# A nanobody against a thioredoxin family protein

The target is a thioredoxin family protein from *Methyloversatilis discipulorum*.

Target sequence: MSLTVLCLCAEWCGTCRDFQTSFDEVSARRAADNCRWVDIEVHDELLARLDIEIESLPTLIILDDDGEVRFAGPIAPFLDVAMRLCRTADEGVLLADPDDVLVSRAPALVSALTDG

Starting nanobody, numbered sequentially along the chain: EVQLVESGGGLVQPGGSLRLSCAASGVTFSDNTMGWFRQAPGKGREFVATHEIRRGAGRTNYADSVKGRFTISRDNAGNSVYLQMNSLRAEDTAVYYCLFVTPADPYTGIMKIYWGQGTQVTVSS

All structures and binding outcomes here are computed predictions, and none has been measured.

## Design 1: V101K/M111N

In the binder's CDR3, Val101 packs against target Trp12, while Met111 rests on target Cys13, Thr15 and Leu57 and makes a backbone hydrogen bond with Ser56. When V101K/M111N is applied, predicted binding worsens relative to the parent sequence (the best so far, here the starting nanobody).

No reliable pose emerges. Both replacements put polar groups into nonpolar contacts, where shedding water is probably costly.

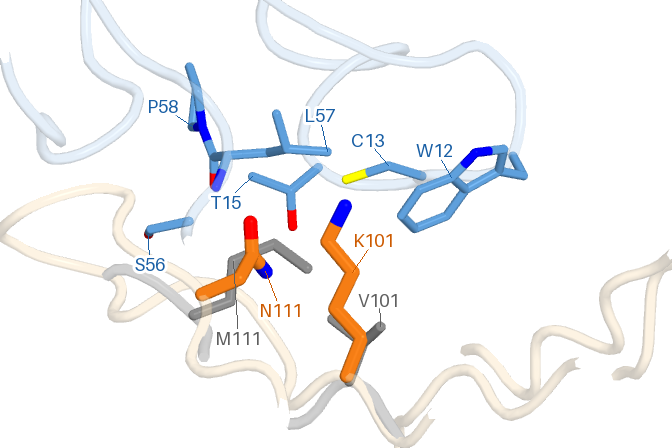
V101K/M111N overlaid on the parent pose near target Trp12, Cys13 and Leu57, with old side chains gray, new ones orange and target residues blue. In every panel, a dashed line is a polar contact in that particular model; the description keeps to bonds found in a majority of the models.

## Design 2: E52D/R59Y

In CDR2, Glu52 hydrogen-bonds to the backbone of target Gly14 and forms a salt bridge with target Arg17. Binder Arg59 lies against that same arginine despite their like charges. Swap in E52D/R59Y and the nanobody is predicted to be a weaker binder.

Its placement becomes uncertain. The shorter aspartate may not reach both of glutamate's partners, although the tyrosine could also contribute.

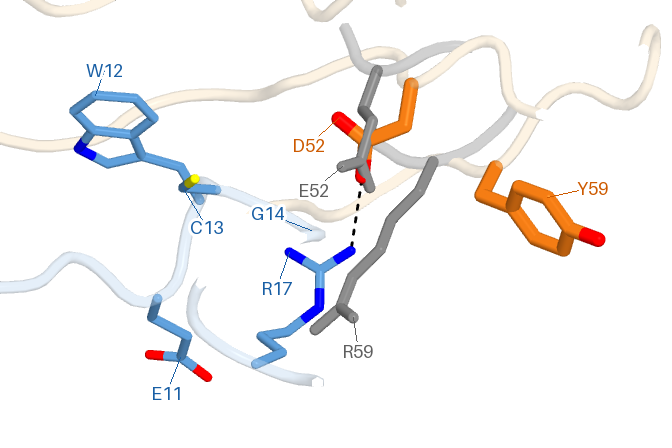
E52D/R59Y with target Glu11, Gly14 and Arg17.

## Design 3: G109T/I113S

Gly109 in CDR3 grazes target Ala76, Pro77 and Phe78, and Ile113 packs against target Glu55 and Leu57. For G109T/I113S, the predicted outcome is a loss of affinity.

The complex cannot be modelled with confidence. Serine gives up most of isoleucine's nonpolar surface, and threonine may restrict a loop shape that glycine allows.

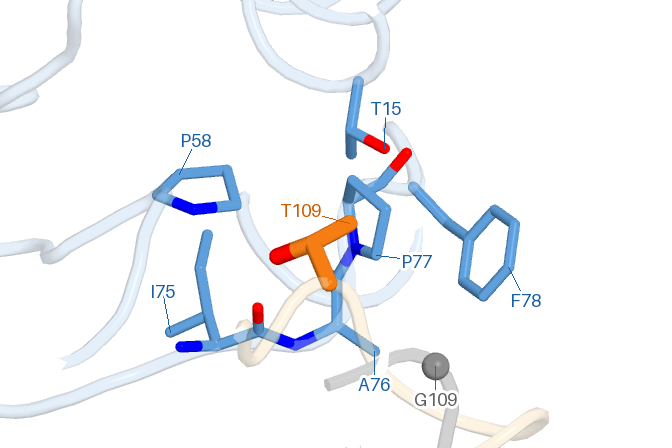
G109T overlaid on the parent pose near target Ala76, Pro77 and Phe78.

## Design 4: E52Q/R54K

Binder Glu52 pairs with target Arg17. Nearby, binder Arg54 sits close to that arginine, packs against and hydrogen-bonds to target Gly14, and forms a salt bridge with Asp18. With E52Q/R54K in place, modelled binding is weaker than for the parent sequence.

No dependable pose results. Glutamine lacks the charge for a salt bridge, and lysine lacks arginine's broad hydrogen-bonding group, so either could loosen the hold on this target helix.

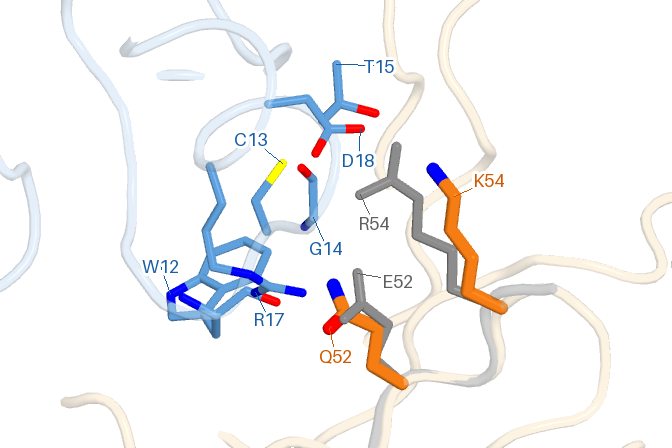
E52Q/R54K overlaid on the parent pose near target Gly14, Arg17 and Asp18.

## Design 5: T33V

Thr33 in CDR1 makes only glancing contact with target Trp12. The predicted binding outcome for T33V, compared with the parent sequence, is a gain, and the replacement is carried forward.

Val33 packs against the tryptophan. Exchanging a hydroxyl for a methyl group keeps the shape and probably suits the aromatic ring better. Elsewhere, binder Arg55 gains a salt bridge with target Asp18 and binder Ile110 reaches target Ile75, while binder Leu99 slips off Trp12.

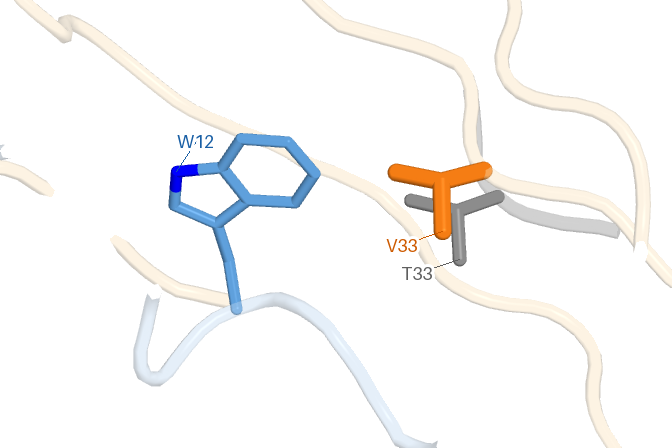
T33V beside target Trp12.

## Design 6: E52T/R59D

Binder Glu52 holds target Gly14 and Arg17, and binder Arg59, still against Arg17, now also pairs with target Glu11. Incorporating E52T/R59D is predicted to reduce affinity sharply.

The nanobody adopts a different pose, with Thr52 against target Thr21 and Asp59 making no lasting contact. Threonine cannot replace the salt bridge, and aspartate might be repelled by Glu11 in the original arrangement.

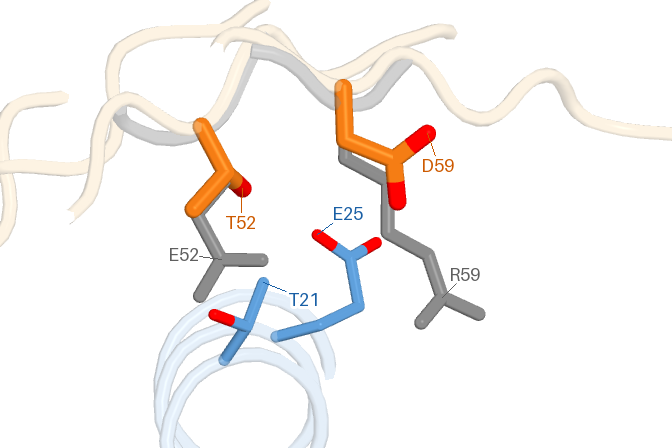
E52T/R59D near target Thr21 and Glu25, with the parent binder overlaid on the new pose.

## Design 7: I110Y/M111Y

Binder Ile110 packs on target Pro74 and Ile75, while Met111 contacts target Cys13, Leu57 and Ser56. When I110Y/M111Y is applied, predicted binding worsens.

The pose changes: Tyr110 brushes target Asp97, and Tyr111 lies on target Leu94 and Leu95. The rigid rings may be too bulky for the space the aliphatic side chains occupied.

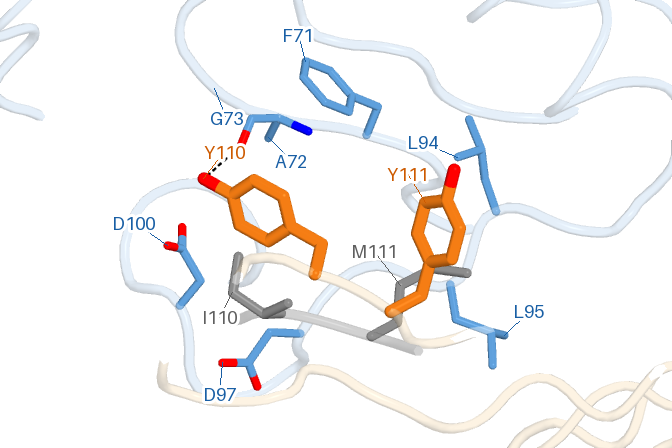
I110Y/M111Y near target Leu94, Leu95 and Asp97, with the parent binder overlaid on the new pose.

## Design 8: A104G/G109R

In CDR3, Ala104 has no persistent target contact, and Gly109 skims target Ile75, Ala76 and Pro77. Swap in A104G/G109R and the nanobody is predicted to bind much like the parent sequence, which is retained.

The pose nevertheless differs. Gly104 finds no partner, and Arg109 lightly touches target Asp97 and Asp99, perhaps drawn by their charge. The tie therefore says little about whether arginine fits the original site.

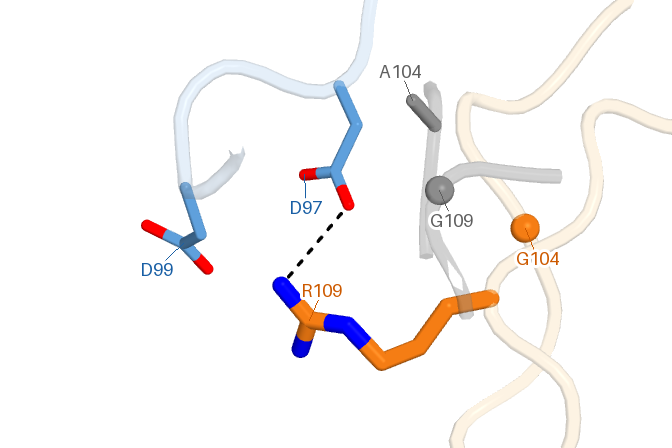
A104G/G109R near target Asp97 and Asp99, with the parent binder overlaid on the new pose.

## Design 9: K112Q

Lys112 in CDR3 only just touches target Glu55. For K112Q, the predicted outcome is a large loss of affinity.

No trustworthy pose remains. So light a contact hardly explains the result, but charges attract at a distance, and a positive residue may matter beside this acidic target loop.

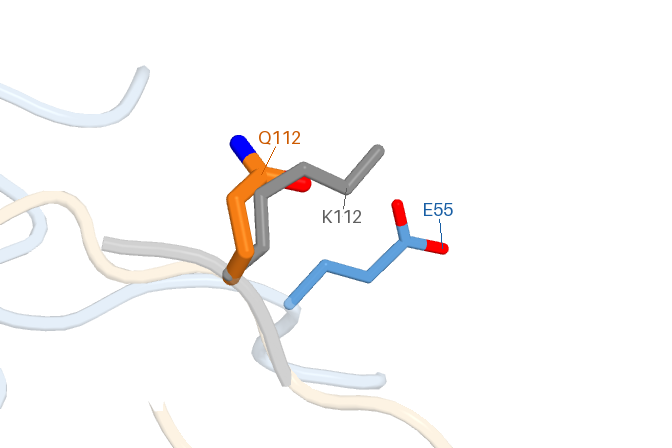
K112Q overlaid on the parent pose near target Glu55.

## Design 10: R55P/A104V/I113L

Binder Arg55 pairs with target Asp18, binder Ala104 has no steady partner, and binder Ile113 rests on target Glu55 and Ser56. With R55P/A104V/I113L in place, modelled binding is stronger than for the parent sequence, and all three replacements are kept.

Pro55 gives up the salt bridge, but Val104 packs on target Thr15 and Pro77. Leu113 extends its packing to target Leu57 and forms a backbone-to-backbone hydrogen bond with Glu55. Elsewhere in the binder, Ala57 gains a backbone hydrogen bond to target Arg17 and Leu99 returns to Trp12, while Arg54 loses its bond to Gly14 and Met111 leaves Leu57. The added packing plausibly outweighs the losses, though no replacement can be credited alone.

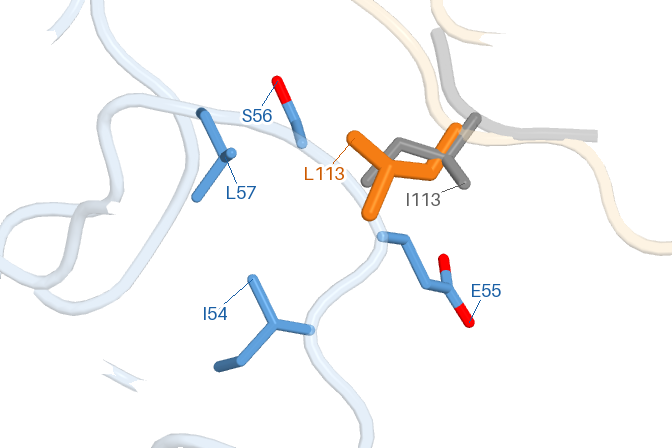
I113L with target Ile54, Glu55, Ser56 and Leu57.

## Design 11: A57N/R59G/L99E

In CDR2, the Ala57 backbone bonds to target Arg17, and Arg59 touches target Glu11 and Arg17. In CDR3, Leu99 packs on target Trp12. The predicted binding outcome for A57N/R59G/L99E, against the parent sequence, is a heavy loss.

The binder has no well-defined position. Burying a carboxylate against the tryptophan is a likely penalty, although the CDR2 replacements may share responsibility.

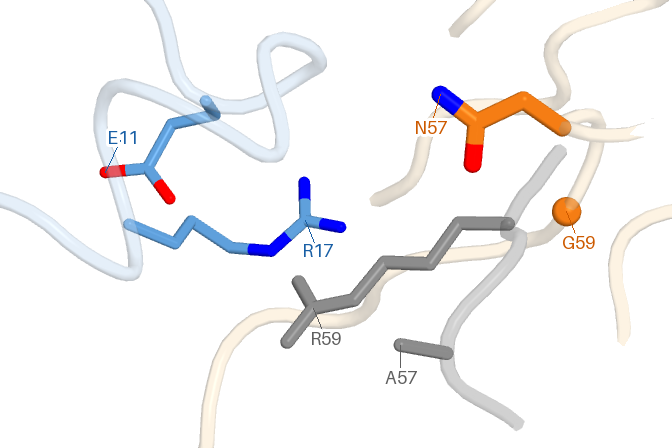
A57N/R59G with target Glu11 and Arg17.

## Design 12: E52G/V104A/I110P

Binder Glu52 engages target Gly14 and Arg17, Val104 lies on target Thr15 and Pro77, and Ile110 covers target Pro74 and Ile75. Incorporating E52G/V104A/I110P is expected to reduce affinity greatly.

No credible pose is found. Glycine removes the carboxylate, alanine offers less packing surface and proline constrains CDR3, and their effects cannot be separated.

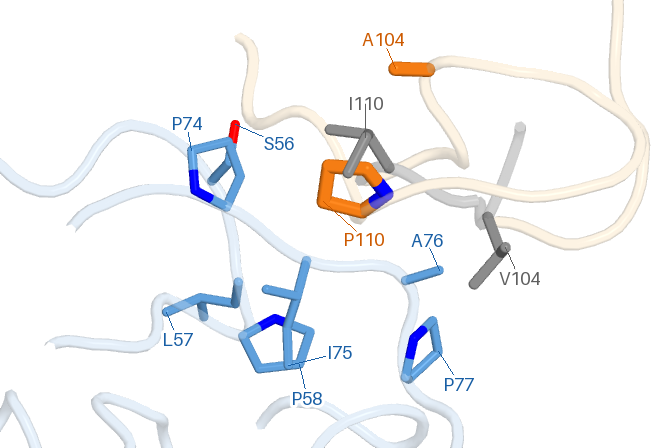
V104A/I110P with target Pro74, Ile75, Ala76 and Pro77.

## Design 13: P55R/R59H

Binder Pro55 makes no stable contact, while Arg59 pairs with target Glu11 but presses against the like-charged Arg17. When P55R/R59H is applied, predicted binding improves, and this design becomes the parent sequence.

Arg55 restores the salt bridge with target Asp18, and His59 only brushes Arg17. Binder Arg54 no longer crowds Arg17, binder Ala57 loses its bond to it, and Met111 regains target Leu57. The restored bridge and reduced repulsion together probably outweigh the lost Glu11 pairing.

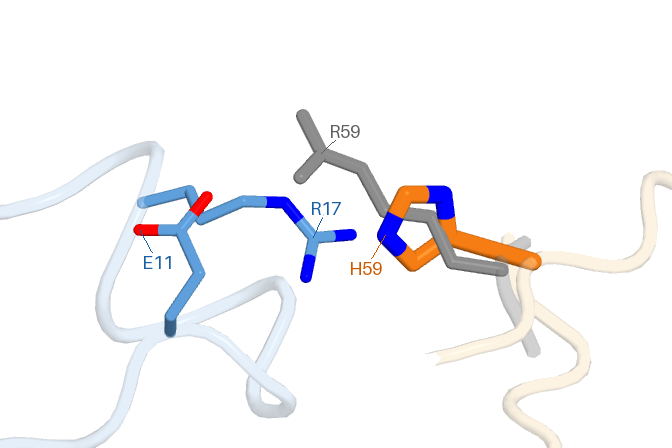
R59H with target Glu11 and Arg17.

## Design 14: V33I/M111A/L113Y

Binder Val33 packs on target Trp12, and Met111 contacts target Cys13, Thr15, Ser56 and Leu57. Leu113 now only skims target Trp12 and the Ile54 to Ser56 stretch. Swap in V33I/M111A/L113Y and the nanobody is predicted to be a much weaker binder.

The pose is unresolved. Alanine probably leaves a gap where methionine sat, while the two larger residues may crowd Trp12.

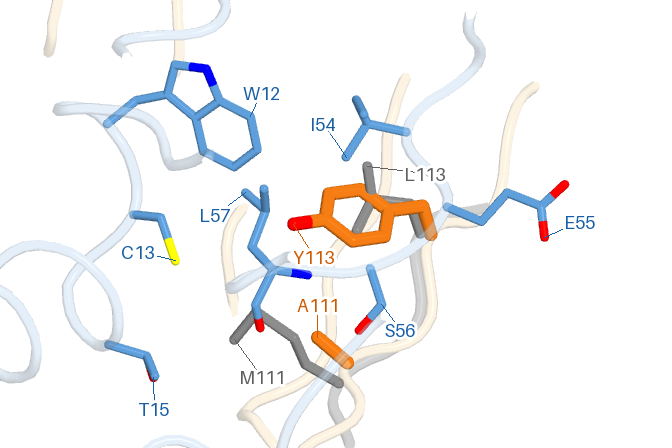
M111A/L113Y overlaid on the parent pose near target Trp12, Cys13, Glu55 and Leu57.

## Design 15: H59R/L113I

Binder His59 lightly touches target Arg17, and Leu113 grazes target Trp12 and Ile54 to Ser56. For H59R/L113I, the predicted outcome is a steep loss of affinity.

Arg59 recovers its salt bridge with target Glu11 along with its close approach to Arg17, and Ile113 packs on target Glu55. Renewed repulsion is a plausible cause, but earlier parents carried both residues, so the contacts do not fully explain the size of the loss.

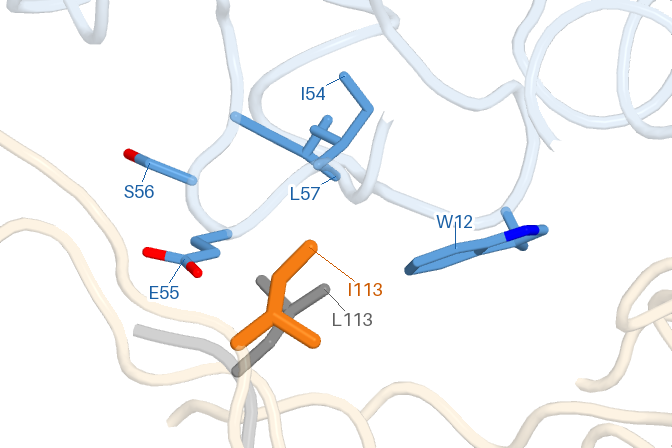
L113I with target Trp12, Glu55 and Leu57.

## Design 16: V104A/L113I

Binder Val104 packs on target Thr15 and Pro77, while Leu113 sits loosely by target Trp12 and Ile54 to Ser56. With V104A/L113I in place, modelled binding is weaker than for the parent sequence.

Ala104 has no lasting contact, Ile113 packs on target Glu55 and Ser56, and binder Leu99 loses Trp12. Reduced nonpolar packing may account for the decline.

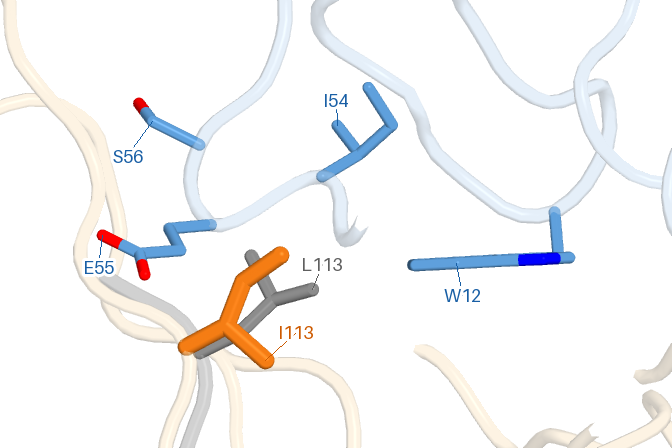
L113I with target Trp12, Ile54, Glu55 and Ser56.

## Design 17: V101A/L113I

Binder Val101 packs on target Trp12, which Leu113 only grazes, along with Ile54 to Ser56. The predicted binding outcome for V101A/L113I, relative to the parent sequence, is a gain, and both replacements are kept.

Ala101 still packs on Trp12. Ile113 now packs on target Trp12, Glu55 and Leu57, and bonds backbone to backbone with Glu55. Binder Met111 forms a similar bond with Leu57, Lys112 gains a salt bridge with Glu55, and Ile110 reaches target Ala76. Binder Asn61 leaves Trp12, and Val104 leaves Thr15 and Pro77.

Since L113I also appears in two unfavorable designs, its value seems to depend on its neighbors. The smaller alanine may let CDR3 settle closer to the target loop.

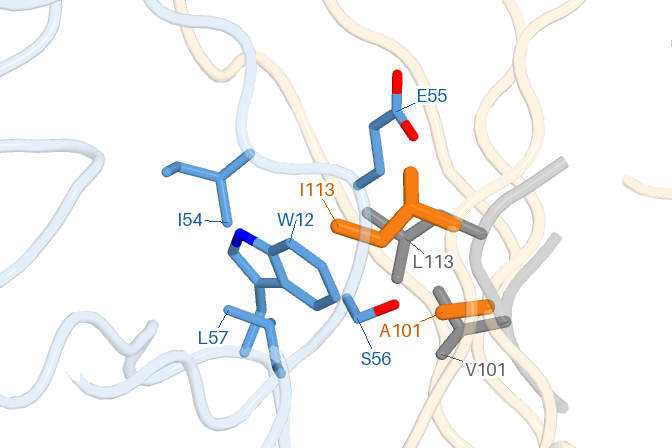
V101A/L113I with target Trp12, Glu55 and Leu57.

## Design 18: K112R

Binder Lys112 forms a salt bridge with target Glu55. Incorporating K112R is predicted to leave affinity about the same, so the parent sequence stays.

Arg112 only brushes target Glu55 and Ser56. Set beside the large predicted loss with glutamine, this suggests that positive charge matters more here than a precise salt bridge.

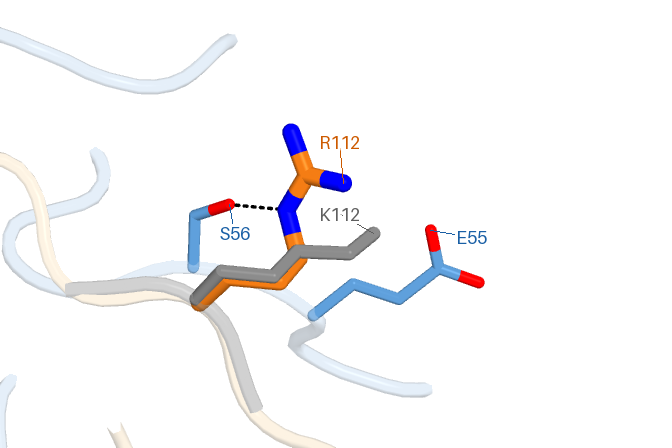
K112R with target Glu55 and Ser56.

## What the predictions favor

Design 17 is the best overall, with a confidently modelled interface and far better predicted binding than the starting nanobody. Its net replacements are T33V/R59H/V101A/A104V.

Final sequence: EVQLVESGGGLVQPGGSLRLSCAASGVTFSDNVMGWFRQAPGKGREFVATHEIRRGAGHTNYADSVKGRFTISRDNAGNSVYLQMNSLRAEDTAVYYCLFATPVDPYTGIMKIYWGQGTQVTVSS

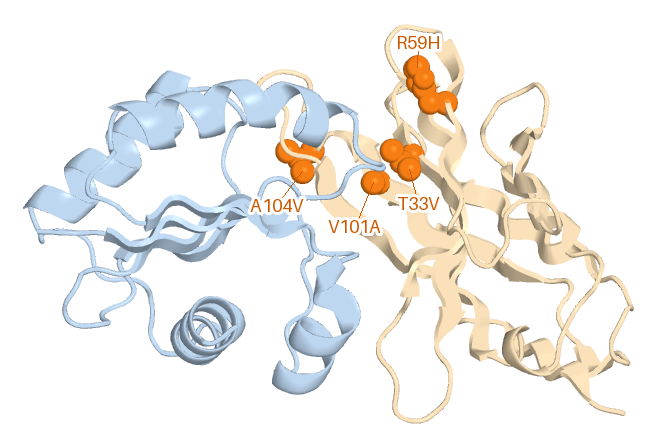
The final complex, with the target pale blue, the binder pale orange and side chains that differ from the start as orange spheres.

The predictions favor a snug, largely nonpolar pocket around target Trp12, built from binder Val33, Phe37, Phe47, Thr50, Leu99, Ala101 and Ile113. Fit appears to count for more than size, and designs that put a charge into this pocket fare poorly.

At the target helix, they favor glutamate at binder position 52 for Gly14 and Arg17, and arginines at 54 and 55 for Asp18. Every design that replaces Glu52 is predicted to bind less well, though always alongside other replacements. Histidine at 59 appears preferable to arginine beside target Arg17.

Along CDR3, they favor aliphatic Ile110 against target Pro74 to Ala76, Met111 against Cys13 and Thr15, a positive charge at 112, and isoleucine or leucine at 113 according to context. In the final model, this segment also makes backbone bonds with target Glu55 and Leu57. The binder framework adds polar contacts, from Gly44 to target Glu45 and from Arg45 and Trp115 to target Glu53.

The predictions argue against neutralizing position 112 and, less directly, against tyrosines or small polar residues at the packing positions of this CDR3 segment.